# Design review: a nanobody against a Mesorhizobium DUF982 protein

The target was a DUF982 domain-containing protein from Mesorhizobium, possibly a single domain of it: MSRSAKRKPVTLDEIEAGLDLIARLMEKFPREAELLTPHWRALVFQRDKRIEAATILAAAKERLTRSPDRTARQSS

The starting nanobody (VHH) was: DVQLVESGGGLVQPGGSLRLSCAASGFTSGLRAMGWFRQAPGKEREFIGAIIIILDGPFYAVSVKGRFTISRDNSKNTLYLQMNSLRPEDTAVYYCAAEKRLGSNRGNYRYYWGQGTLVTVSS

Predicted structure:
């Protein structure tokens, strides 16, 4: 049952590694570069989703550490 | 280390089919991609298709338009190339390749290549 003991789910680091790979393939095989653009977009989309999720989580955590305060209770 | 061994090449008539296998052994974590290339006599190596491990499904060079299919058997750690409707211009040595990440730094990687398997399409 220890599925995550040695391997993690795909990480932002692995997505960046995938983008690095695609960039190298595009440079090495310029005639095929257009064939890789859908995969480039897919990885960028995955990267942006992970960054957005992290940003949202951080923002939510910030609200929990600073709200509510005494001013909010009095001003209502 | 990853070691790649191709098999399944041979002589086939135009319009025929072949399935190539690429057995990956010595695998560990860090495989980023596996794919197929070919090189015809006197020509430069040509990309056929690959699977980027963290993506869904494979992708293919336009030159093989729906005639070739790449699949992967995770239980056997084997990459396949199914070639249908073969033409004389498909005659080439076919190579399996993989990129493996070496450690935690994503800029640290190595390419591995198989020895190649010859496919000859001729009457």

The site was mostly helical. The binder's CDR2 residues I52, I54, L55 and F59 covered a largely nonpolar surface formed by target V10, I15, I22, L36, H39 and L43. CDR3 met a charged region that included target D13, E14, D20 and R24. CDR1 residue R32 lay against target A17, and framework residue F37 against target F29. Numbering is sequential along each chain and follows no antibody scheme.

All structures were computed, and each reported effect came from a model's assessment of the predicted interface, with nothing measured.

## 1. E99P

E99, in the binder's CDR3, formed a salt bridge with target R24 and was replaced by proline. Predicted affinity decreased sharply, so the starting design remained the running best. The mutant could not be placed reliably on the target. Losing the charge pair and constraining the backbone at the base of CDR3 were both plausible causes.

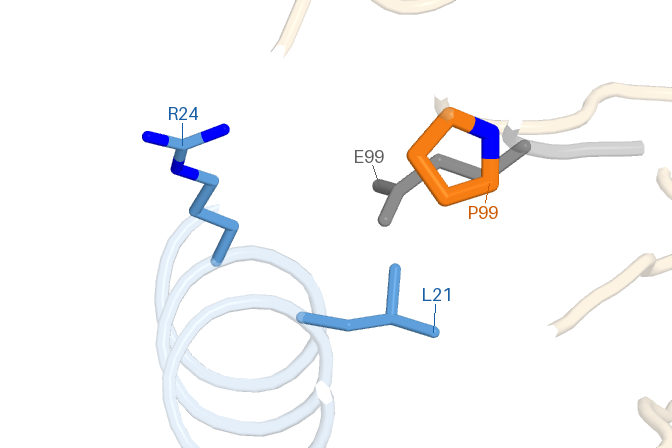
E99P near target L21 and R24, with the old side chain in gray, the new one in orange and target residues in blue. These views use one predicted model apiece and draw its polar contacts as dashes; only those that persist from model to model count as bonds in the text.

## 2. G57A

The binder's G57, a CDR2 residue with no consistent target contact, became alanine. Predicted affinity increased, and G57A was carried forward. The new methyl group only grazed target H39, so the benefit may have come from restricting a flexible loop more than from added packing.

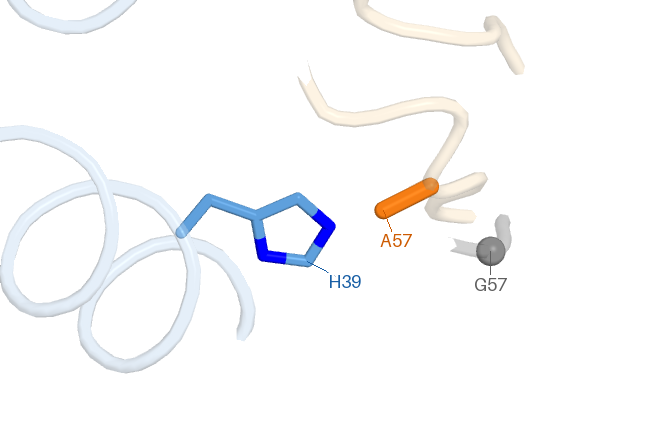
G57A beside target H39.

## 3. P58A

Alanine replaced the neighboring P58, whose backbone hydrogen-bonded to target H39. Predicted affinity was essentially unchanged, and proline stayed. A58 merely brushed H39. Binder F59 gained packing against target E32, while binder V62 lost its backbone hydrogen bond to that residue. These changes may have offset one another.

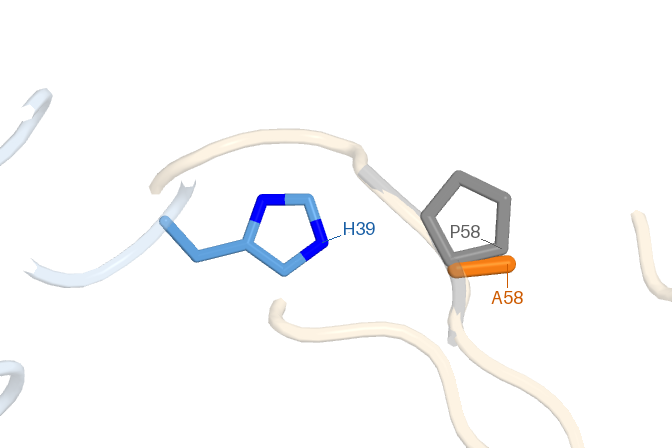
P58A beside target H39.

## 4. I54R

I54, in CDR2, sat among target V10, E14, I15 and L43. Changing it to arginine decreased predicted affinity, and the mutation was dropped.

The binder shifted. R54 formed a salt bridge with target E14 and backbone-mediated hydrogen bonds with R7, K8 and P9, but it approached the positive charge of R7 and left I15 and L43. Binder I52 and L55 also lost contact with target H39. The new polar interactions probably could not repay the lost nonpolar packing.

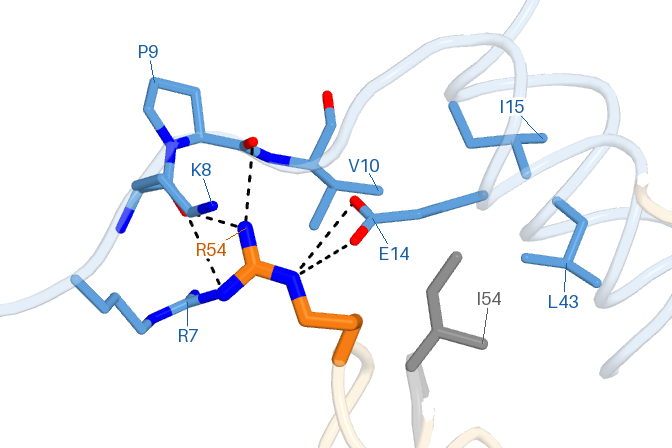
I54R with target R7, K8, P9, V10, E14, I15 and L43.

## 5. F59M

The ring of CDR2 residue F59 rested on target L25 and L36. With methionine in its place, predicted affinity decreased, and the running best stood. M59 touched target E32 and L36 but no longer L25, while binder R106 gained a salt bridge with target D13. A flexible chain seemed a poor substitute for a broad ring spanning the leucines.

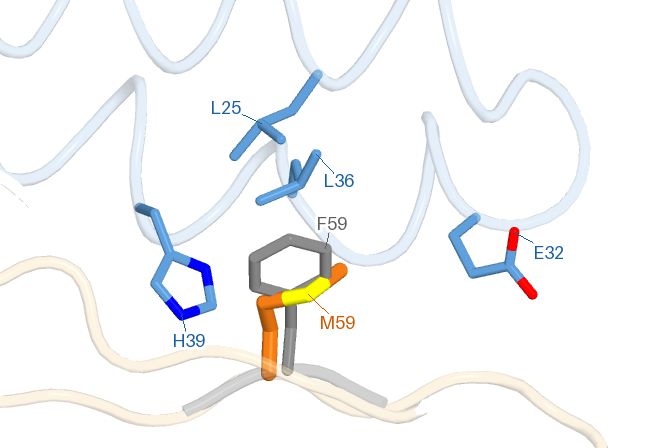
F59M with target L25, E32, L36 and H39.

## 6. F59Q

Glutamine was next substituted for the same ring over target L25 and L36. The result was a decrease in predicted affinity, so F59 was retained.

Q59 made no lasting contact, and the binder moved. Its F47 and A50 gained contacts, but its E46 came near the like-charged target E32, and the backbone hydrogen bonds of binder P58 and V62 disappeared. A polar amide probably could not anchor this part of CDR2 on leucines.

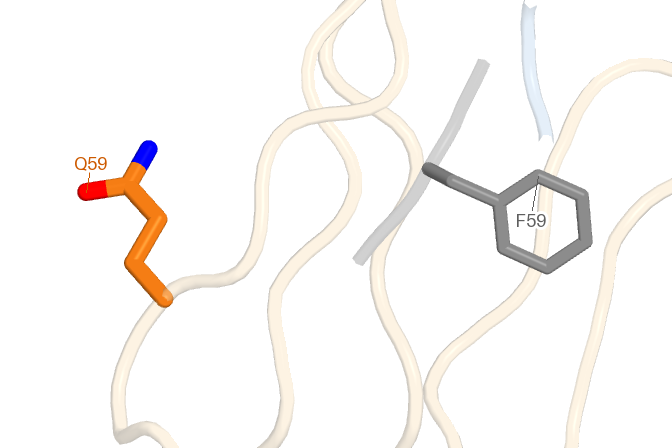
F59Q, with the old binder laid onto the new pose and no target residue close enough to draw.

## 7. Y109D

Y109, in CDR3, lay against target R24 and was mutated to aspartate. Predicted affinity decreased, and tyrosine was kept. D109 did form a salt bridge with R24, but binder R106 lost its packing on target E16 and A17. Because binder E99 already paired with R24, another acid may have added less than the lost packing had supplied.

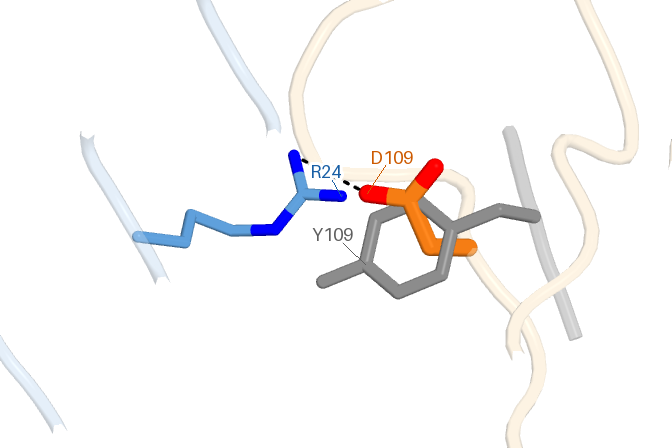
Y109D beside target R24.

## 8. I53E

Glutamate replaced I53, a CDR2 residue without a persistent target contact. This decreased predicted affinity and was not adopted. E53 also stayed clear of the target, while binder R106 gained a salt bridge with target D13 and binder Y109 a hydrogen bond with target R24. The contacts did not explain the decrease.

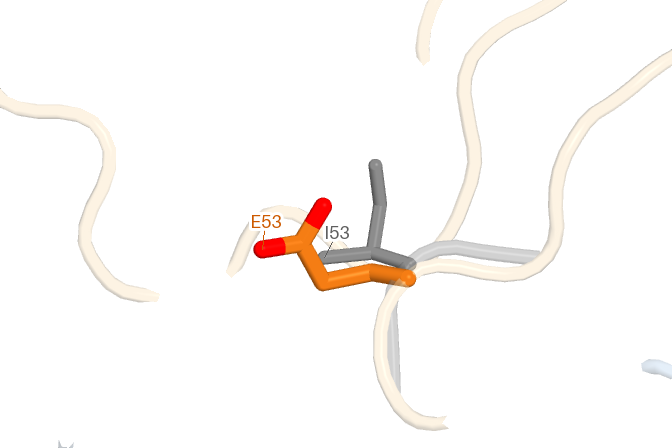
I53E, with no target residue near enough to be shown.

## 9. I54F

Binder I54, nestled against target V10, E14, I15 and L43, was enlarged to phenylalanine. A decrease in predicted affinity followed, leaving the running best as it was. The ring reached target G18 but lost I15. Among other rearrangements, binder F59 took over from I52 in contacting target H39. Hydrophobicity alone appeared insufficient here, and the flat ring may have displaced its neighbors.

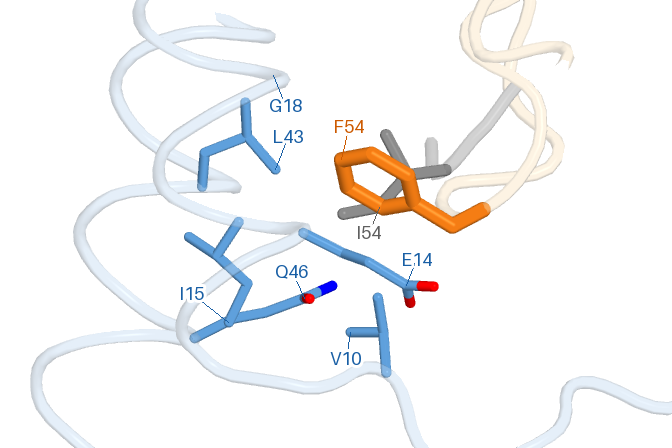
I54F with target V10, E14, I15, G18, L43 and Q46.

## 10. R32Q

R32, in CDR1, packed against target A17 and hydrogen-bonded to its backbone, while lying close to the positive target R24. When it became glutamine, predicted affinity increased. The running best now carried G57A and R32Q.

Q32 made only light contact with target A17, G18 and L21. In CDR3, R101 gained packing on target A17 and R106 a salt bridge with target D13. Relief of charge repulsion was a likely reason, perhaps helped by more room for CDR3.

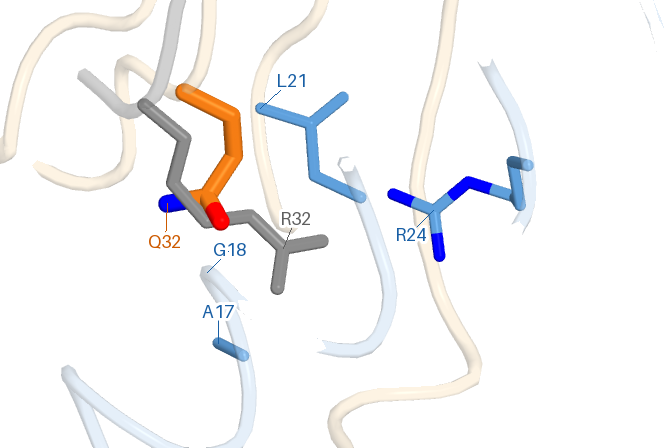
R32Q with target A17, G18, L21 and R24.

## 11. L55Y

CDR2 residue L55, which leaned on target H39 and L43, was changed to tyrosine. Predicted affinity decreased steeply, and leucine stayed. Y55 kept H39 but touched A42 in place of L43, and the backbone hydrogen bond between binder P58 and target H39 was lost. The larger ring probably kept the loop from seating against the helix.

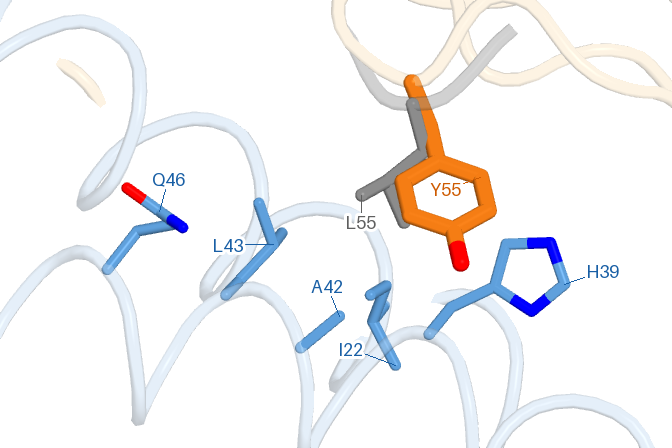
L55Y with target I22, H39, A42, L43 and Q46.

## 12. L55I

The same leucine on target H39 and L43 was exchanged for its isomer, isoleucine. Predicted affinity decreased, and the mutation was set aside. I55 kept the same partners, yet binder I52 and P58 lost their contacts with target H39, and binder A33 left target L21. Moving the branch closer to the backbone apparently sufficed to disturb the surrounding fit.

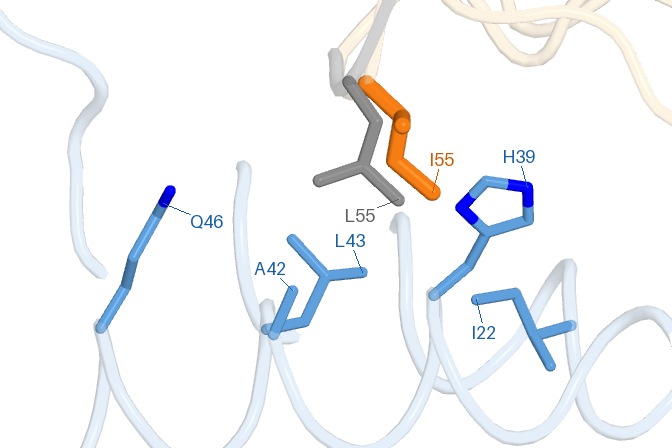
L55I with target I22, H39, A42, L43 and Q46.

## 13. Q32T

Threonine replaced binder Q32, which had skimmed target A17, G18 and L21. Predicted affinity held about level, and glutamine remained. T32 only grazed L21. Binder A57 gained packing on target H39, while binder R106 lost its contacts with target D13 and A17. The result suggested that glutamine's amide was not specifically needed.

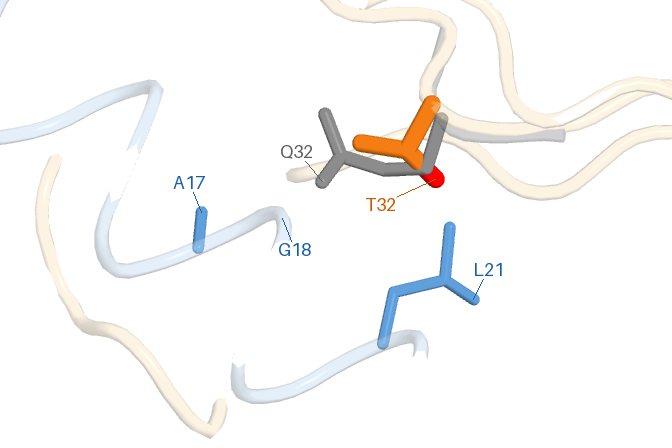
Q32T with target A17, G18 and L21.

## 14. Q32Y

Binder Q32, in light contact with target A17, G18 and L21, was then changed to tyrosine. There was no appreciable change in predicted affinity, so the running best stood. Y32 packed against target A17 as binder R101 lost that contact, and binder Y109 gained a hydrogen bond to target R24. Similar results from such different neutral residues supported the idea that removing arginine's charge had mattered most.

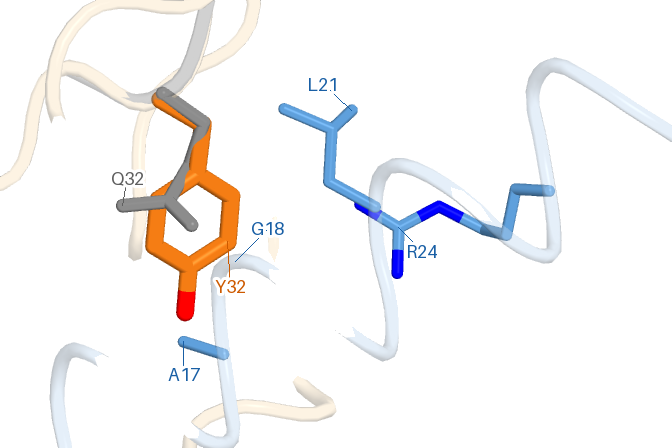
Q32Y with target A17, G18, L21 and R24.

## 15. I54Y

Tyrosine took the place of binder I54 among target V10, E14, I15 and L43. The decrease in predicted affinity was large, and isoleucine was retained. Y54 touched V10, E14 and G18 but neither I15 nor L43. Binder A33 and I52 also came away from target L21 and L25, respectively. A bulky ring with a polar tip probably fitted this nonpolar recess poorly.

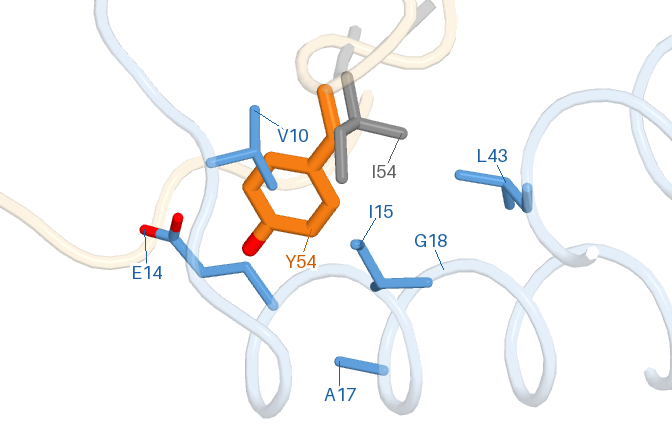
I54Y with target V10, E14, I15, A17, G18 and L43.

## 16. A33L

A33, in CDR1, touched target L21 and was extended to leucine. Predicted affinity increased, and A33L joined G57A and R32Q in the running best. L33 kept L21 and also reached target L25, with no contact changes elsewhere. The longer side chain likely filled spare space over these leucines, which lay a helical turn apart.

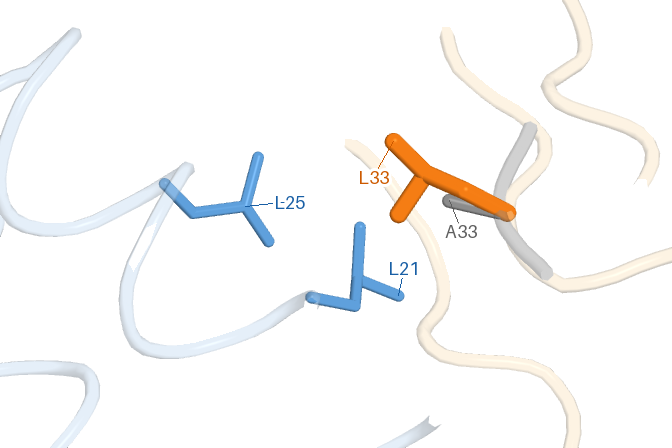
A33L with target L21 and L25.

## 17. L55M

Methionine was tried at binder L55, against target H39 and L43. It decreased predicted affinity and was discarded. M55 preserved those contacts, but binder P58 lost its backbone hydrogen bond to H39, as it had with tyrosine and isoleucine at position 55. Leucine's shape may have seated the loop best. That bond was unlikely to be the whole explanation, since P58A had lost it at little cost.

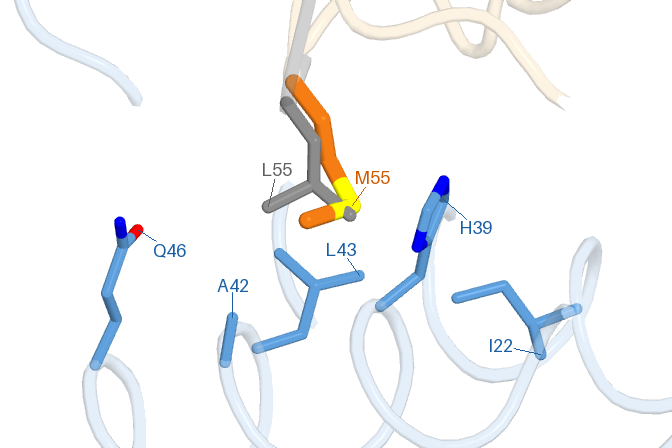
L55M with target I22, H39, A42, L43 and Q46.

## 18. I54F

Phenylalanine again replaced binder I54 on target V10, E14, I15 and L43, now with R32Q and A33L present. Predicted affinity decreased greatly, and I54 stayed. F54 kept all of isoleucine's partners and added target G18, but binder I52 and P58 lost their contacts with target H39. The ring seemed to be accommodated at the expense of the rest of CDR2.

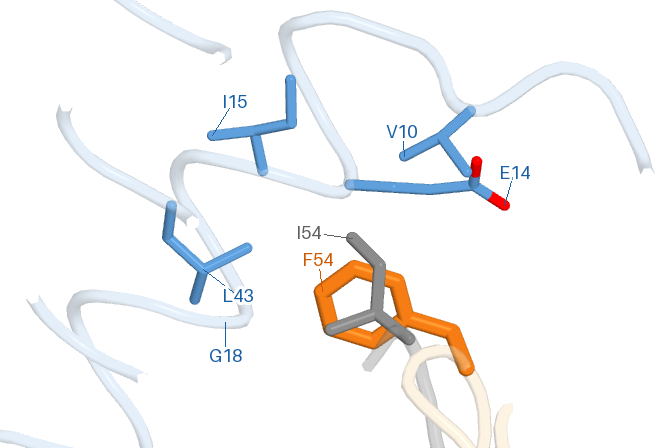
I54F with target V10, E14, I15, G18 and L43.

## 19. Y109R

Binder Y109, resting on target R24, became arginine. Predicted affinity stayed about the same, and the mutation was not carried forward. R109 still packed against R24 despite their like charges. Binder Q32 gained a hydrogen bond to the backbone of target A17, and binder R106 lost its salt bridge with target D13. Taken with Y109D, this suggested that a side chain long enough to pack mattered more here than charge.

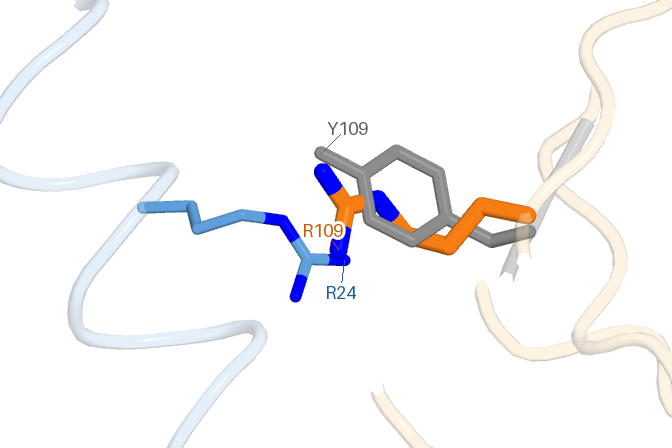
Y109R beside target R24.

## The final design

The best design came from trial 16 and combined R32Q, A33L and G57A. Its predicted affinity was far higher than that of the starting nanobody, and its interface was modelled with confidence.

Its sequence was: DVQLVESGGGLVQPGGSLRLSCAASGFTSGLQLMGWFRQAPGKEREFIGAIIIILDAPFYAVSVKGRFTISRDNSKNTLYLQMNSLRPEDTAVYYCAAEKRLGSNRGNYRYYWGQGTLVTVSS

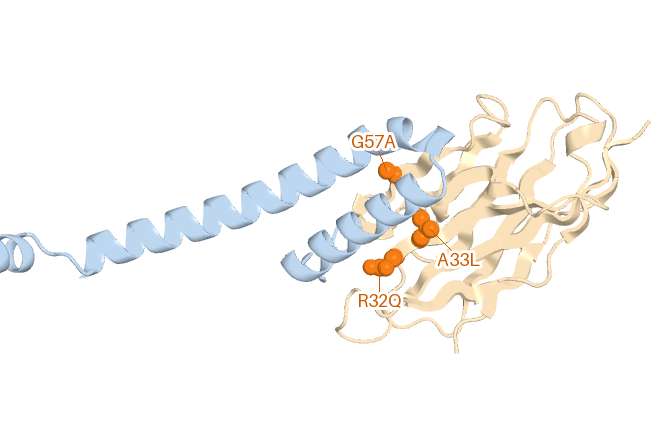
The whole final complex, with the target in pale blue, the binder in pale orange and side chains that differ from the start as orange spheres.

## What this target wants from a binder

The predictions favored a closely fitted nonpolar core. Binder I54 lay against target V10, I15 and L43, L55 against H39 and L43, and F59 across L25 and L36, and each outperformed every replacement tried. Leucine at binder position 33 extended this packing over target L21 and L25. Nearby, alanine was preferred to glycine at 57, and a neutral residue to arginine at 32.

On the charged side, the favored design paired binder E99 with target R24, R101 with D13, and R106 with D13 and D20, while a large side chain at binder position 109 rested on R24. The roles of R101 and R106 were not tested by mutation. Neither were those of binder I52 in the core, F37 and F47 on target F29, or V62 at target E32.

The predictions argued against aromatic rings or arginine at binder position 54, even conservative changes at 55, loss of the ring at 59, proline at 99, and the acids tried at 53 and 109. Overall, they favored adding nonpolar bulk where neighboring contacts survived, and they did not reward a new salt bridge that came at the cost of existing packing.